# A helical minibinder against a STAS/SEC14 domain protein

A tryptophan presents its broad indole ring from one helix of the target, a STAS/SEC14 domain-containing protein from Pseudomonadaceae. It belongs to a largely hydrophobic site that also includes a few acidic side chains. The binder is a 65-residue minibinder that meets this site with two helices.

Target sequence: MFHVTRIGDKRIDVDFSGKLDSNEMRFALDELMRKSEGITHGQMLFRVGDFDMPTLGAVGVELSRIPQMFRFMRRFDRCAVVCAKEWVRKASEIEGALIPGLTVRAFDQHQSTEAHDWLEGAL

Starting binder sequence: MSKKEKIEWFKEMVELLPNAVRENVEDIRRRKGGTEEEIRDVRIMGTVYYIKYYFMVFFNDDDDQ

Predicted structure:
């Protein structure tokens, strides 16, 4: 499942779980682009549930859209990642450090309120 | 997915990733108005994806599959 919710002019929330194939990845990336239209200096909440390795076809789709994904990430000042898995939290913060202008913080599944407060503190 | 299967998946992904980065860089260079900043941006995202998949394979303990 990959669900994108636009919340006002500067925020999107993303819920992700399960396994993505080529068609599901294509749909997911299209939804990210569509739901983020017009956002600058935005905030993102990314909730990660239980998931599996994507298909290699899905990886190919994601990699074909590298320029669009970079531009998407540059729309946001802050991204909060909520996940029970420590390795996801660590990876997310390391990845975020590479993107100019973006700060990524990770929170565990019991720190959803802290994640929300951190995003709102940027407004 | 077993650890052996994840490693084979990773080996195929590390073939895909450099090729995808190269193709996107070449597209920028052929395009009127393509910039060195855009090429840098593509390389940054290539590194981001490598880190993501590396953690997914080597730090995701799901041997229960």
């Amino acid at each position: 499942m990959f669900h994108v919710t636009r919340i006002g002019d500067k925020r999107i929330d993303v819920d992700f779980s399960g396994k993505l194939d080529s068609n599901e990845m294509r749909f997911a990336l299209d939804e990210l682009m569509r739901k983020s239209e017009g956002i600058t200096h935005g905030q993102m909440l990314f909730r990660v549930g239980d998931f599996d390795m994507p298909t290699l076809g899905a990886v190919g789709v994601e990699l074909s859209r590298i320029p669009q994904m970079f531009r998407f990430m540059r729309r946001f000042d802050r991204c909060a990642v909520v996940c029970a898995k420590e390795w996801v939290r660590k990876a997310s913060e390391i990845e975020g450090a590479l993107i100019p202008g973006l700060t990524v913080r990770a929170f565990d599944q019991h720190q959803s309120t802290e994640a929300h407060d951190w995003l709102e503190g940027a407004l | 997915m077993s650890k052996k299967e994840k490693i084979e998946w990773f080996k195929e992904m590390v073939e895909l990733l450099p090729n995808a980065v190269r193709e996107n860089v070449e597209d920028i260079r052929r395009r009127k108005g393509g910039t060195e900043e855009e090429i840098r941006d593509v390389r940054i995202m290539g590194t981001v994806y490598y880190i993501k998949y590396y953690f997914m394979v080597f730090f995701n303990d799901d041997d229960d599959q």

All structures and outcomes here come from computation, and none has been checked by experiment. Each variant carries one or more substitutions in the binder and is compared with the template, the best design up to that point.

## Around target Met53 and Trp87

Binder Met1, in the N-terminal loop, rests against target Met53. What does M1Y do?

Prediction: The calculation disfavors it. The tyrosine still meets Met53 and also reaches target Lys19 and Asp52, so the contacts alone do not explain the setback. Touching more of the target does not guarantee a better design.

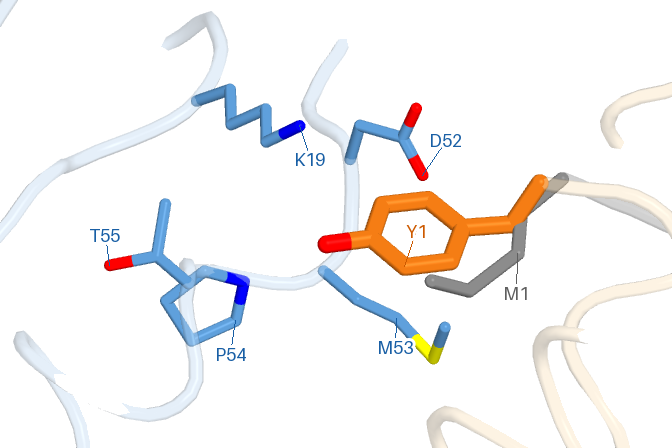
M1Y beside target Lys19, Asp52 and Met53, with the old side chain in gray, the new one in orange and target residues in blue. Here and below, any dashes link polar atoms that lie close in one sampled model; some don't hold up in repeat predictions, and the text doesn't count them.

Binder Met56, in the second helix, lies among target Phe51, Met53, Pro54 and Trp87. How does M56A fare?

Prediction: The calculation is indifferent, and the template stays. Alanine keeps Met53 and Trp87 but gives up Phe51 and Pro54. Elsewhere, binder Tyr53 picks up Pro54 and binder Met1 gains a backbone hydrogen bond to target Asp52, while binder Lys52 and Phe59 lose interactions. These small rearrangements may roughly cancel.

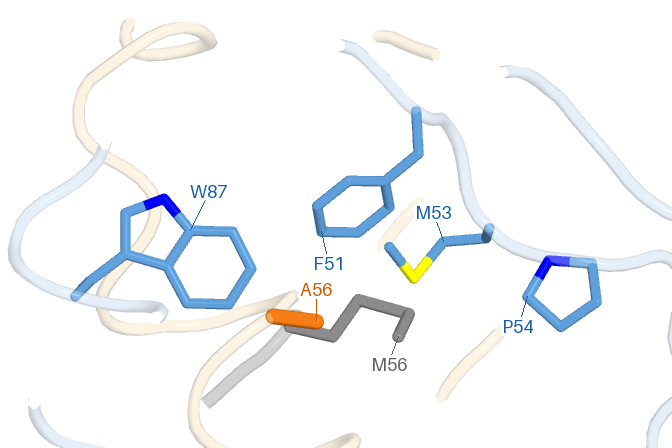
M56A among target Phe51, Met53, Pro54 and Trp87.

Binder Glu12 touches target Leu56, binder Phe55 covers target Trp87, Ala91 and Ile94, and binder Asn60 hydrogen-bonds to that same tryptophan. What follows from E12R, F55M and N60H together?

Prediction: The combination is neither favored nor disfavored. Arg12 still touches Leu56 despite the reversed charge, and Met55 loses Ile94. His60 lies against target Phe51, Met53 and Trp87, with its hydrogen bond now going to the Phe51 backbone. Each substitution may be harmless, or a gain may mask a loss.

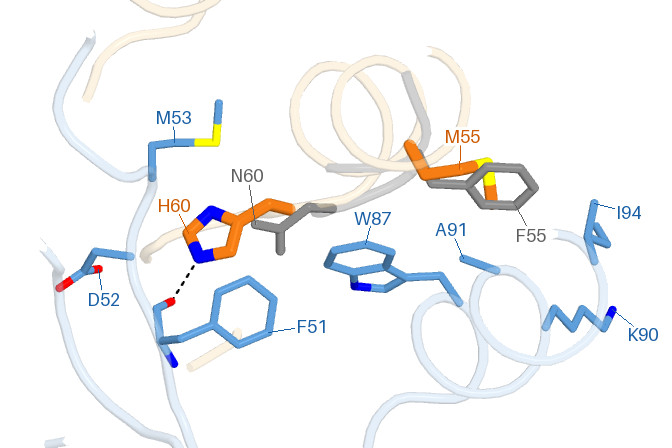
N60H and F55M near target Phe51, Met53, Trp87, Ala91 and Ile94.

## Around target Leu63 and Pro67

Binder Asn24, in the first helix, sits against target Pro67. What is the effect of N24D?

Prediction: This variant is strongly disfavored by the calculation, which can no longer place the binder reliably. Aspartate is nearly the size of asparagine, but it is negatively charged and cannot donate a side-chain hydrogen bond. A carboxylate is probably poorly accommodated beside a proline ring and nearby backbone carbonyls.

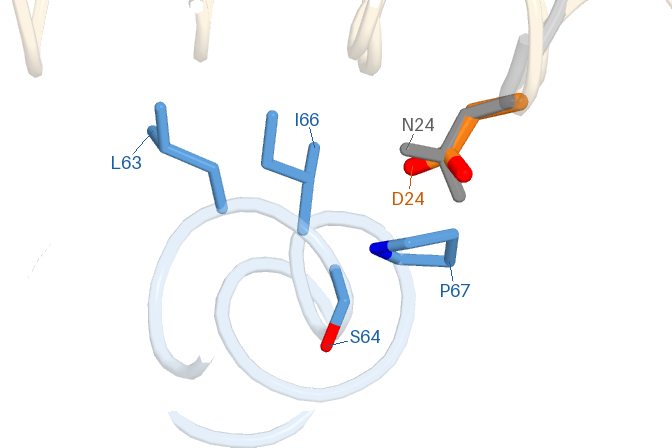
N24D laid onto the template's pose, near target Leu63, Ser64, Ile66 and Pro67.

One turn earlier in that helix, binder Ala20 contacts target Leu63. What happens with A20V?

Prediction: Valine is disfavored here. It touches the same leucine and finds no new partner. Its branched side chain may crowd a close approach, and valine also suits a helix less well than alanine does.

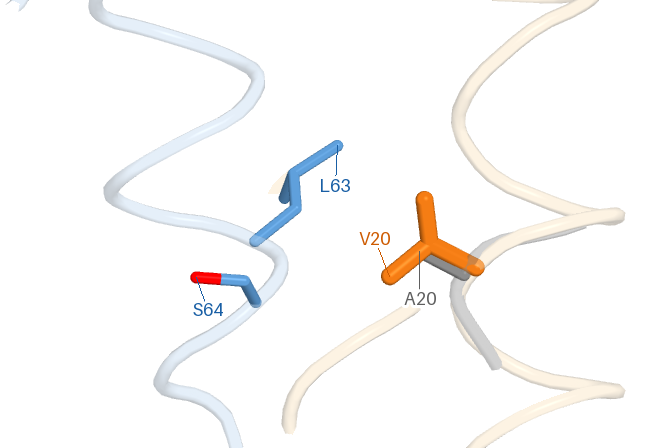
A20V next to target Leu63 and Ser64.

The template still has binder Asn24 against target Pro67. How does N24H compare?

Prediction: The calculation favors histidine, and this variant becomes the template. His24 hydrogen-bonds to the backbone of target Leu63 and nestles against Ser64, Ile66 and Pro67, although binder Met45 slips away from target Met69. The imidazole probably suits this spot because it combines a flat surface with a hydrogen-bond donor, which aspartate lacks.

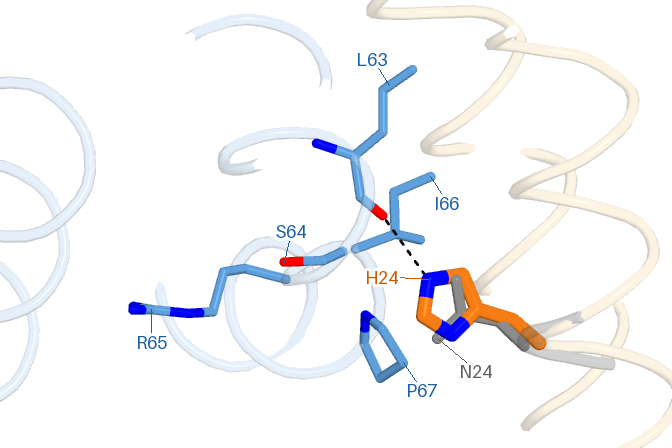
N24H beside target Leu63, Ser64, Ile66 and Pro67.

## The second helix and its neighbors

Binder Lys52 forms a salt bridge with target Glu62 and lies along target Glu95, with which it also makes a backbone hydrogen bond. What does K52Q change?

Prediction: The calculation sees little difference, so lysine stays. Glutamine retains only the backbone hydrogen bond. The salt bridge apparently adds little to predicted binding, perhaps because the attraction is offset by the cost of drawing charged groups away from water.

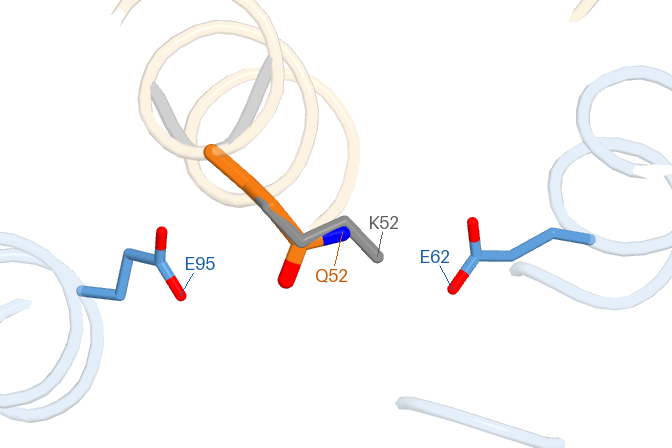
K52Q with target Glu62 and Glu95.

Binder His24 bonds to the target Leu63 backbone, binder Asp41 touches target Phe70, and binder Tyr53 contacts target Val59 while hydrogen-bonding to Glu62. What comes of H24Q, D41S and Y53L?

Prediction: The set is heavily disfavored, and no dependable arrangement of the complex emerges. Leucine cannot supply the tyrosine's hydroxyl, glutamine lacks the histidine's ring, and serine offers Phe70 less surface. Any of these could contribute, and the variant cannot separate them.

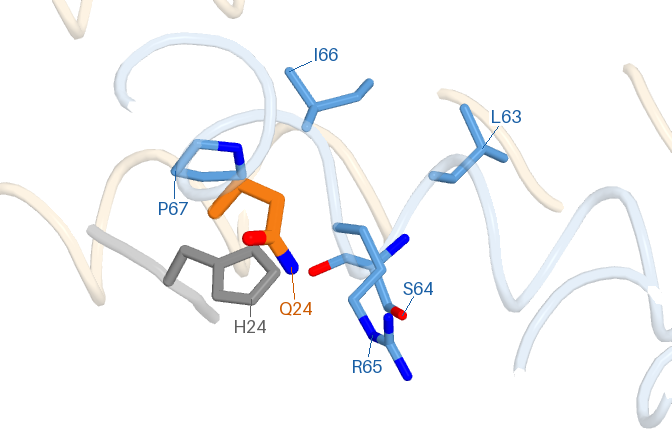
H24Q near target Leu63, Ser64, Ile66 and Pro67.

Binder Ile51 leans on target Ile94 and Glu95. Where does I51T leave the design?

Prediction: It comes out about level with the template and is not kept. The smaller, more polar threonine holds Glu95 but loses Ile94. Meanwhile binder Ile44 reaches target Pro100 and binder Val48 reaches target Ile99, so a little settling along the helix may compensate.

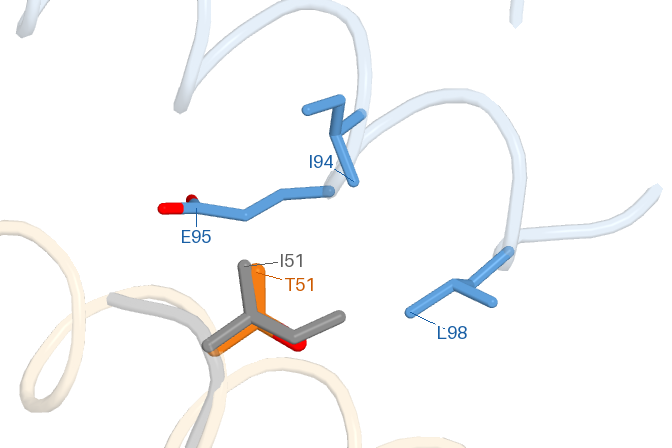
I51T beside target Ile94, Glu95 and Leu98.

Binder Val42 contacts target Ile66. What is the result of V42W?

Prediction: The calculation strongly disfavors tryptophan and gives no trustworthy binding geometry. The likely cause is crowding, since an indole needs much more room than valine and may push the helix away from the target.

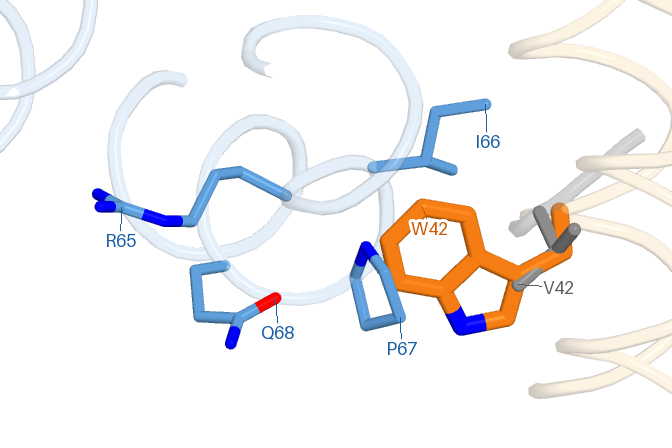
V42W superposed on the template's pose, near target Arg65, Ile66, Pro67 and Gln68.

Binder Glu12 touches target Leu56, binder Asp41 touches target Phe70, and binder Tyr53 engages target Val59 and Glu62. How do E12L, D41A and Y53R perform together?

Prediction: They are disfavored by a wide margin, with the binder's position left uncertain. Arginine could in principle pair with Glu62, but it may replace an aromatic ring poorly beside Val59. This variant and the one containing Y53L both remove Asp41 as well as Tyr53. Suspicion therefore falls on both positions without being pinned to either.

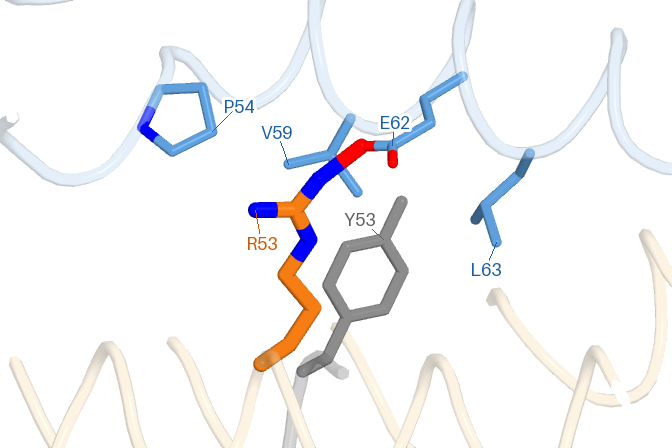
Y53R near target Pro54, Val59, Glu62 and Leu63.

Binder Met13 only grazes target Leu56 and Val59. Binder Tyr49 lies against target Glu62, Leu63 and Ile66, and binder Asn60 rests on target Trp87. What do M13F, Y49L and N60G do?

Prediction: This combination is favored by the calculation, and all three substitutions enter the template. Phe13 settles onto Val59, Leu49 keeps Glu62 and Ile66 but releases Leu63, and Gly60 scarcely reaches Trp87. Elsewhere, binder Lys6 meets target Met53, binder Met45 regains target Met69 and binder Tyr53 meets target Pro54, while binder Leu17 leaves Leu63. The helices may seat better with their bulk redistributed, but no single substitution can take the credit.

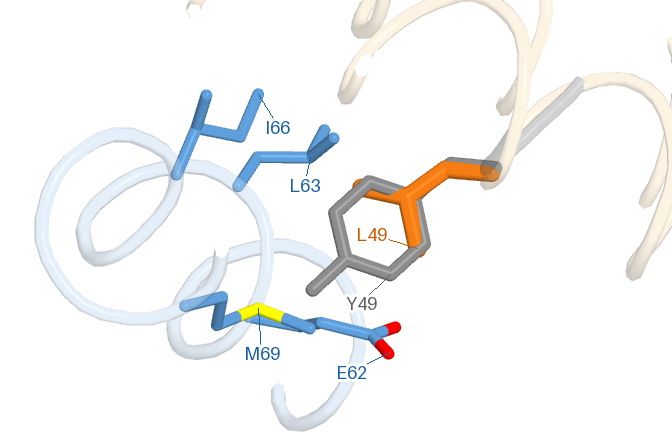
Y49L among target Glu62, Leu63, Ile66 and Met69.

## The first helix and the Leu98 patch

Binder Trp9 fits among target Met53, Pro54, Leu56 and Val59 and hydrogen-bonds to the Pro54 backbone. What is the effect of W9Y?

Prediction: The calculation has no clear preference, and tryptophan remains. Tyrosine reproduces the same contacts, hydrogen bond included, though binder Tyr53 loses some contact with target Glu62. An aromatic ring with a donor group seems to serve in either form.

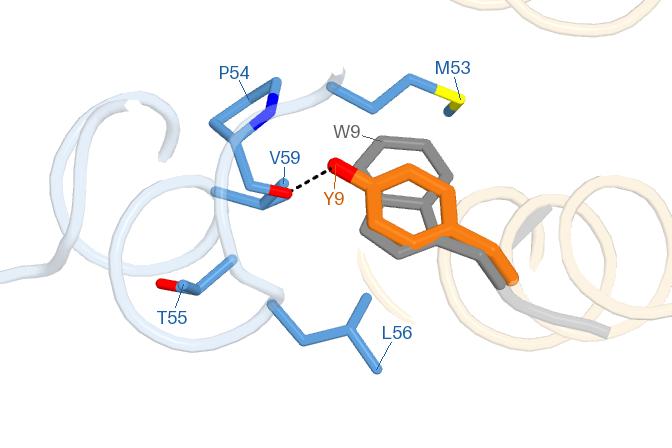
W9Y among target Met53, Pro54, Leu56 and Val59.

Binder Glu23, next to His24, has no consistent partner on the target. What does E23F do?

Prediction: The variant is neither favored nor disfavored, and it is set aside. Phenylalanine finds no lasting partner either, so the added hydrophobic surface presumably has nothing on the target to bury itself against.

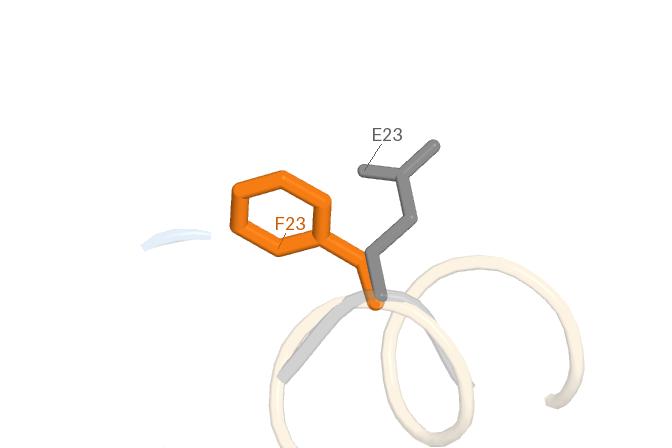
E23F, with no target residue close enough to be drawn.

Binder Phe13 now rests on target Val59. How does F13L fare?

Prediction: The outcome is essentially unchanged, and phenylalanine stays. Leucine only brushes Val59. Binder Leu17 recovers target Leu63, while binder Val57 loses target Met53. The ring at position 13 thus appears unnecessary for holding the gain made by M13F, Y49L and N60G.

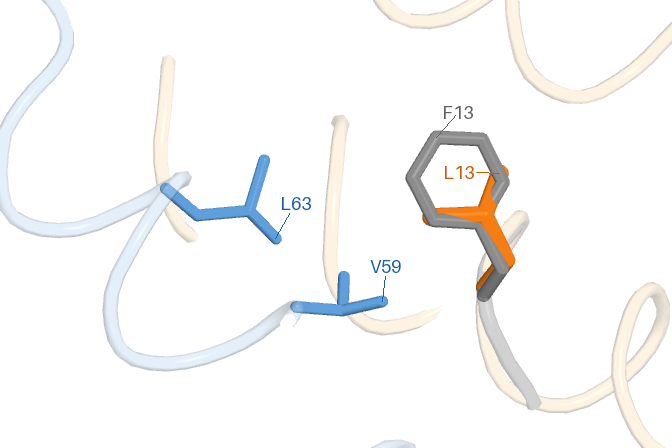
F13L near target Val59 and Leu63.

Binder Thr47, in the second helix, touches target Leu98. What follows from T47A?

Prediction: The calculation treats the two about equally, so threonine is retained. Alanine hardly reaches Leu98. Binder Ile44 and Val48 also cover that leucine, which may make the threonine's contribution dispensable.

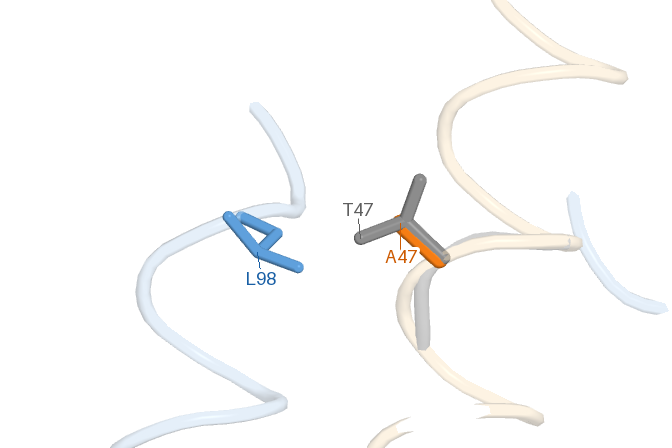
T47A next to target Leu98.

## The whole interface

The best design carries N24H, M13F, Y49L and N60G. The calculation favors it strongly over the starting binder and models its interface with confidence.

Final binder sequence: MSKKEKIEWFKEFVELLPNAVREHVEDIRRRKGGTEEEIRDVRIMGTVLYIKYYFMVFFGDDDDQ

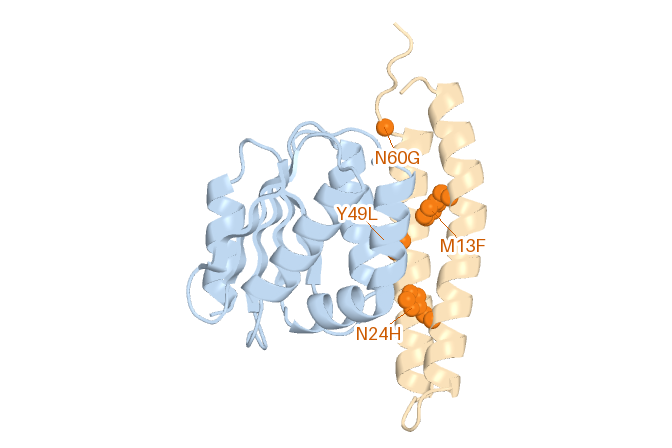
The final complex, with the target in pale blue, the binder in pale orange and the side chains that differ from the start as orange spheres.

The predictions favor a largely hydrophobic face with well-placed hydrogen-bond donors. On the binder's first helix, the clearest preference is for histidine at position 24, against target Pro67 and bonded to the Leu63 backbone. Position 20 does better as alanine than as valine, and position 9 accepts tryptophan or tyrosine beside target Pro54.

On the second helix, binder Val42, Ile44, Met45, Val48 and Leu49 cover the surface formed by target Ile66, Met69, Phe70 and Leu98, while binder Phe55, Met56 and Phe59 meet target Trp87. Several of these residues are never varied, so their role is inferred from the modelled contacts. Binder Tyr53 and Asp41 are prudent to keep, although the evidence for them comes only from combined substitutions. Phe13, Leu49 and Gly60 are favored as a group, with leucine doing about as well at position 13.

The predictions allow smaller side chains at binder positions 47, 51 and 56, each tried separately, and do not require the Lys52 salt bridge. They argue against aspartate at position 24, a bulky ring at 42, valine at 20 and tyrosine at 1. Against this target, they favor side chains that fit the available space over added bulk.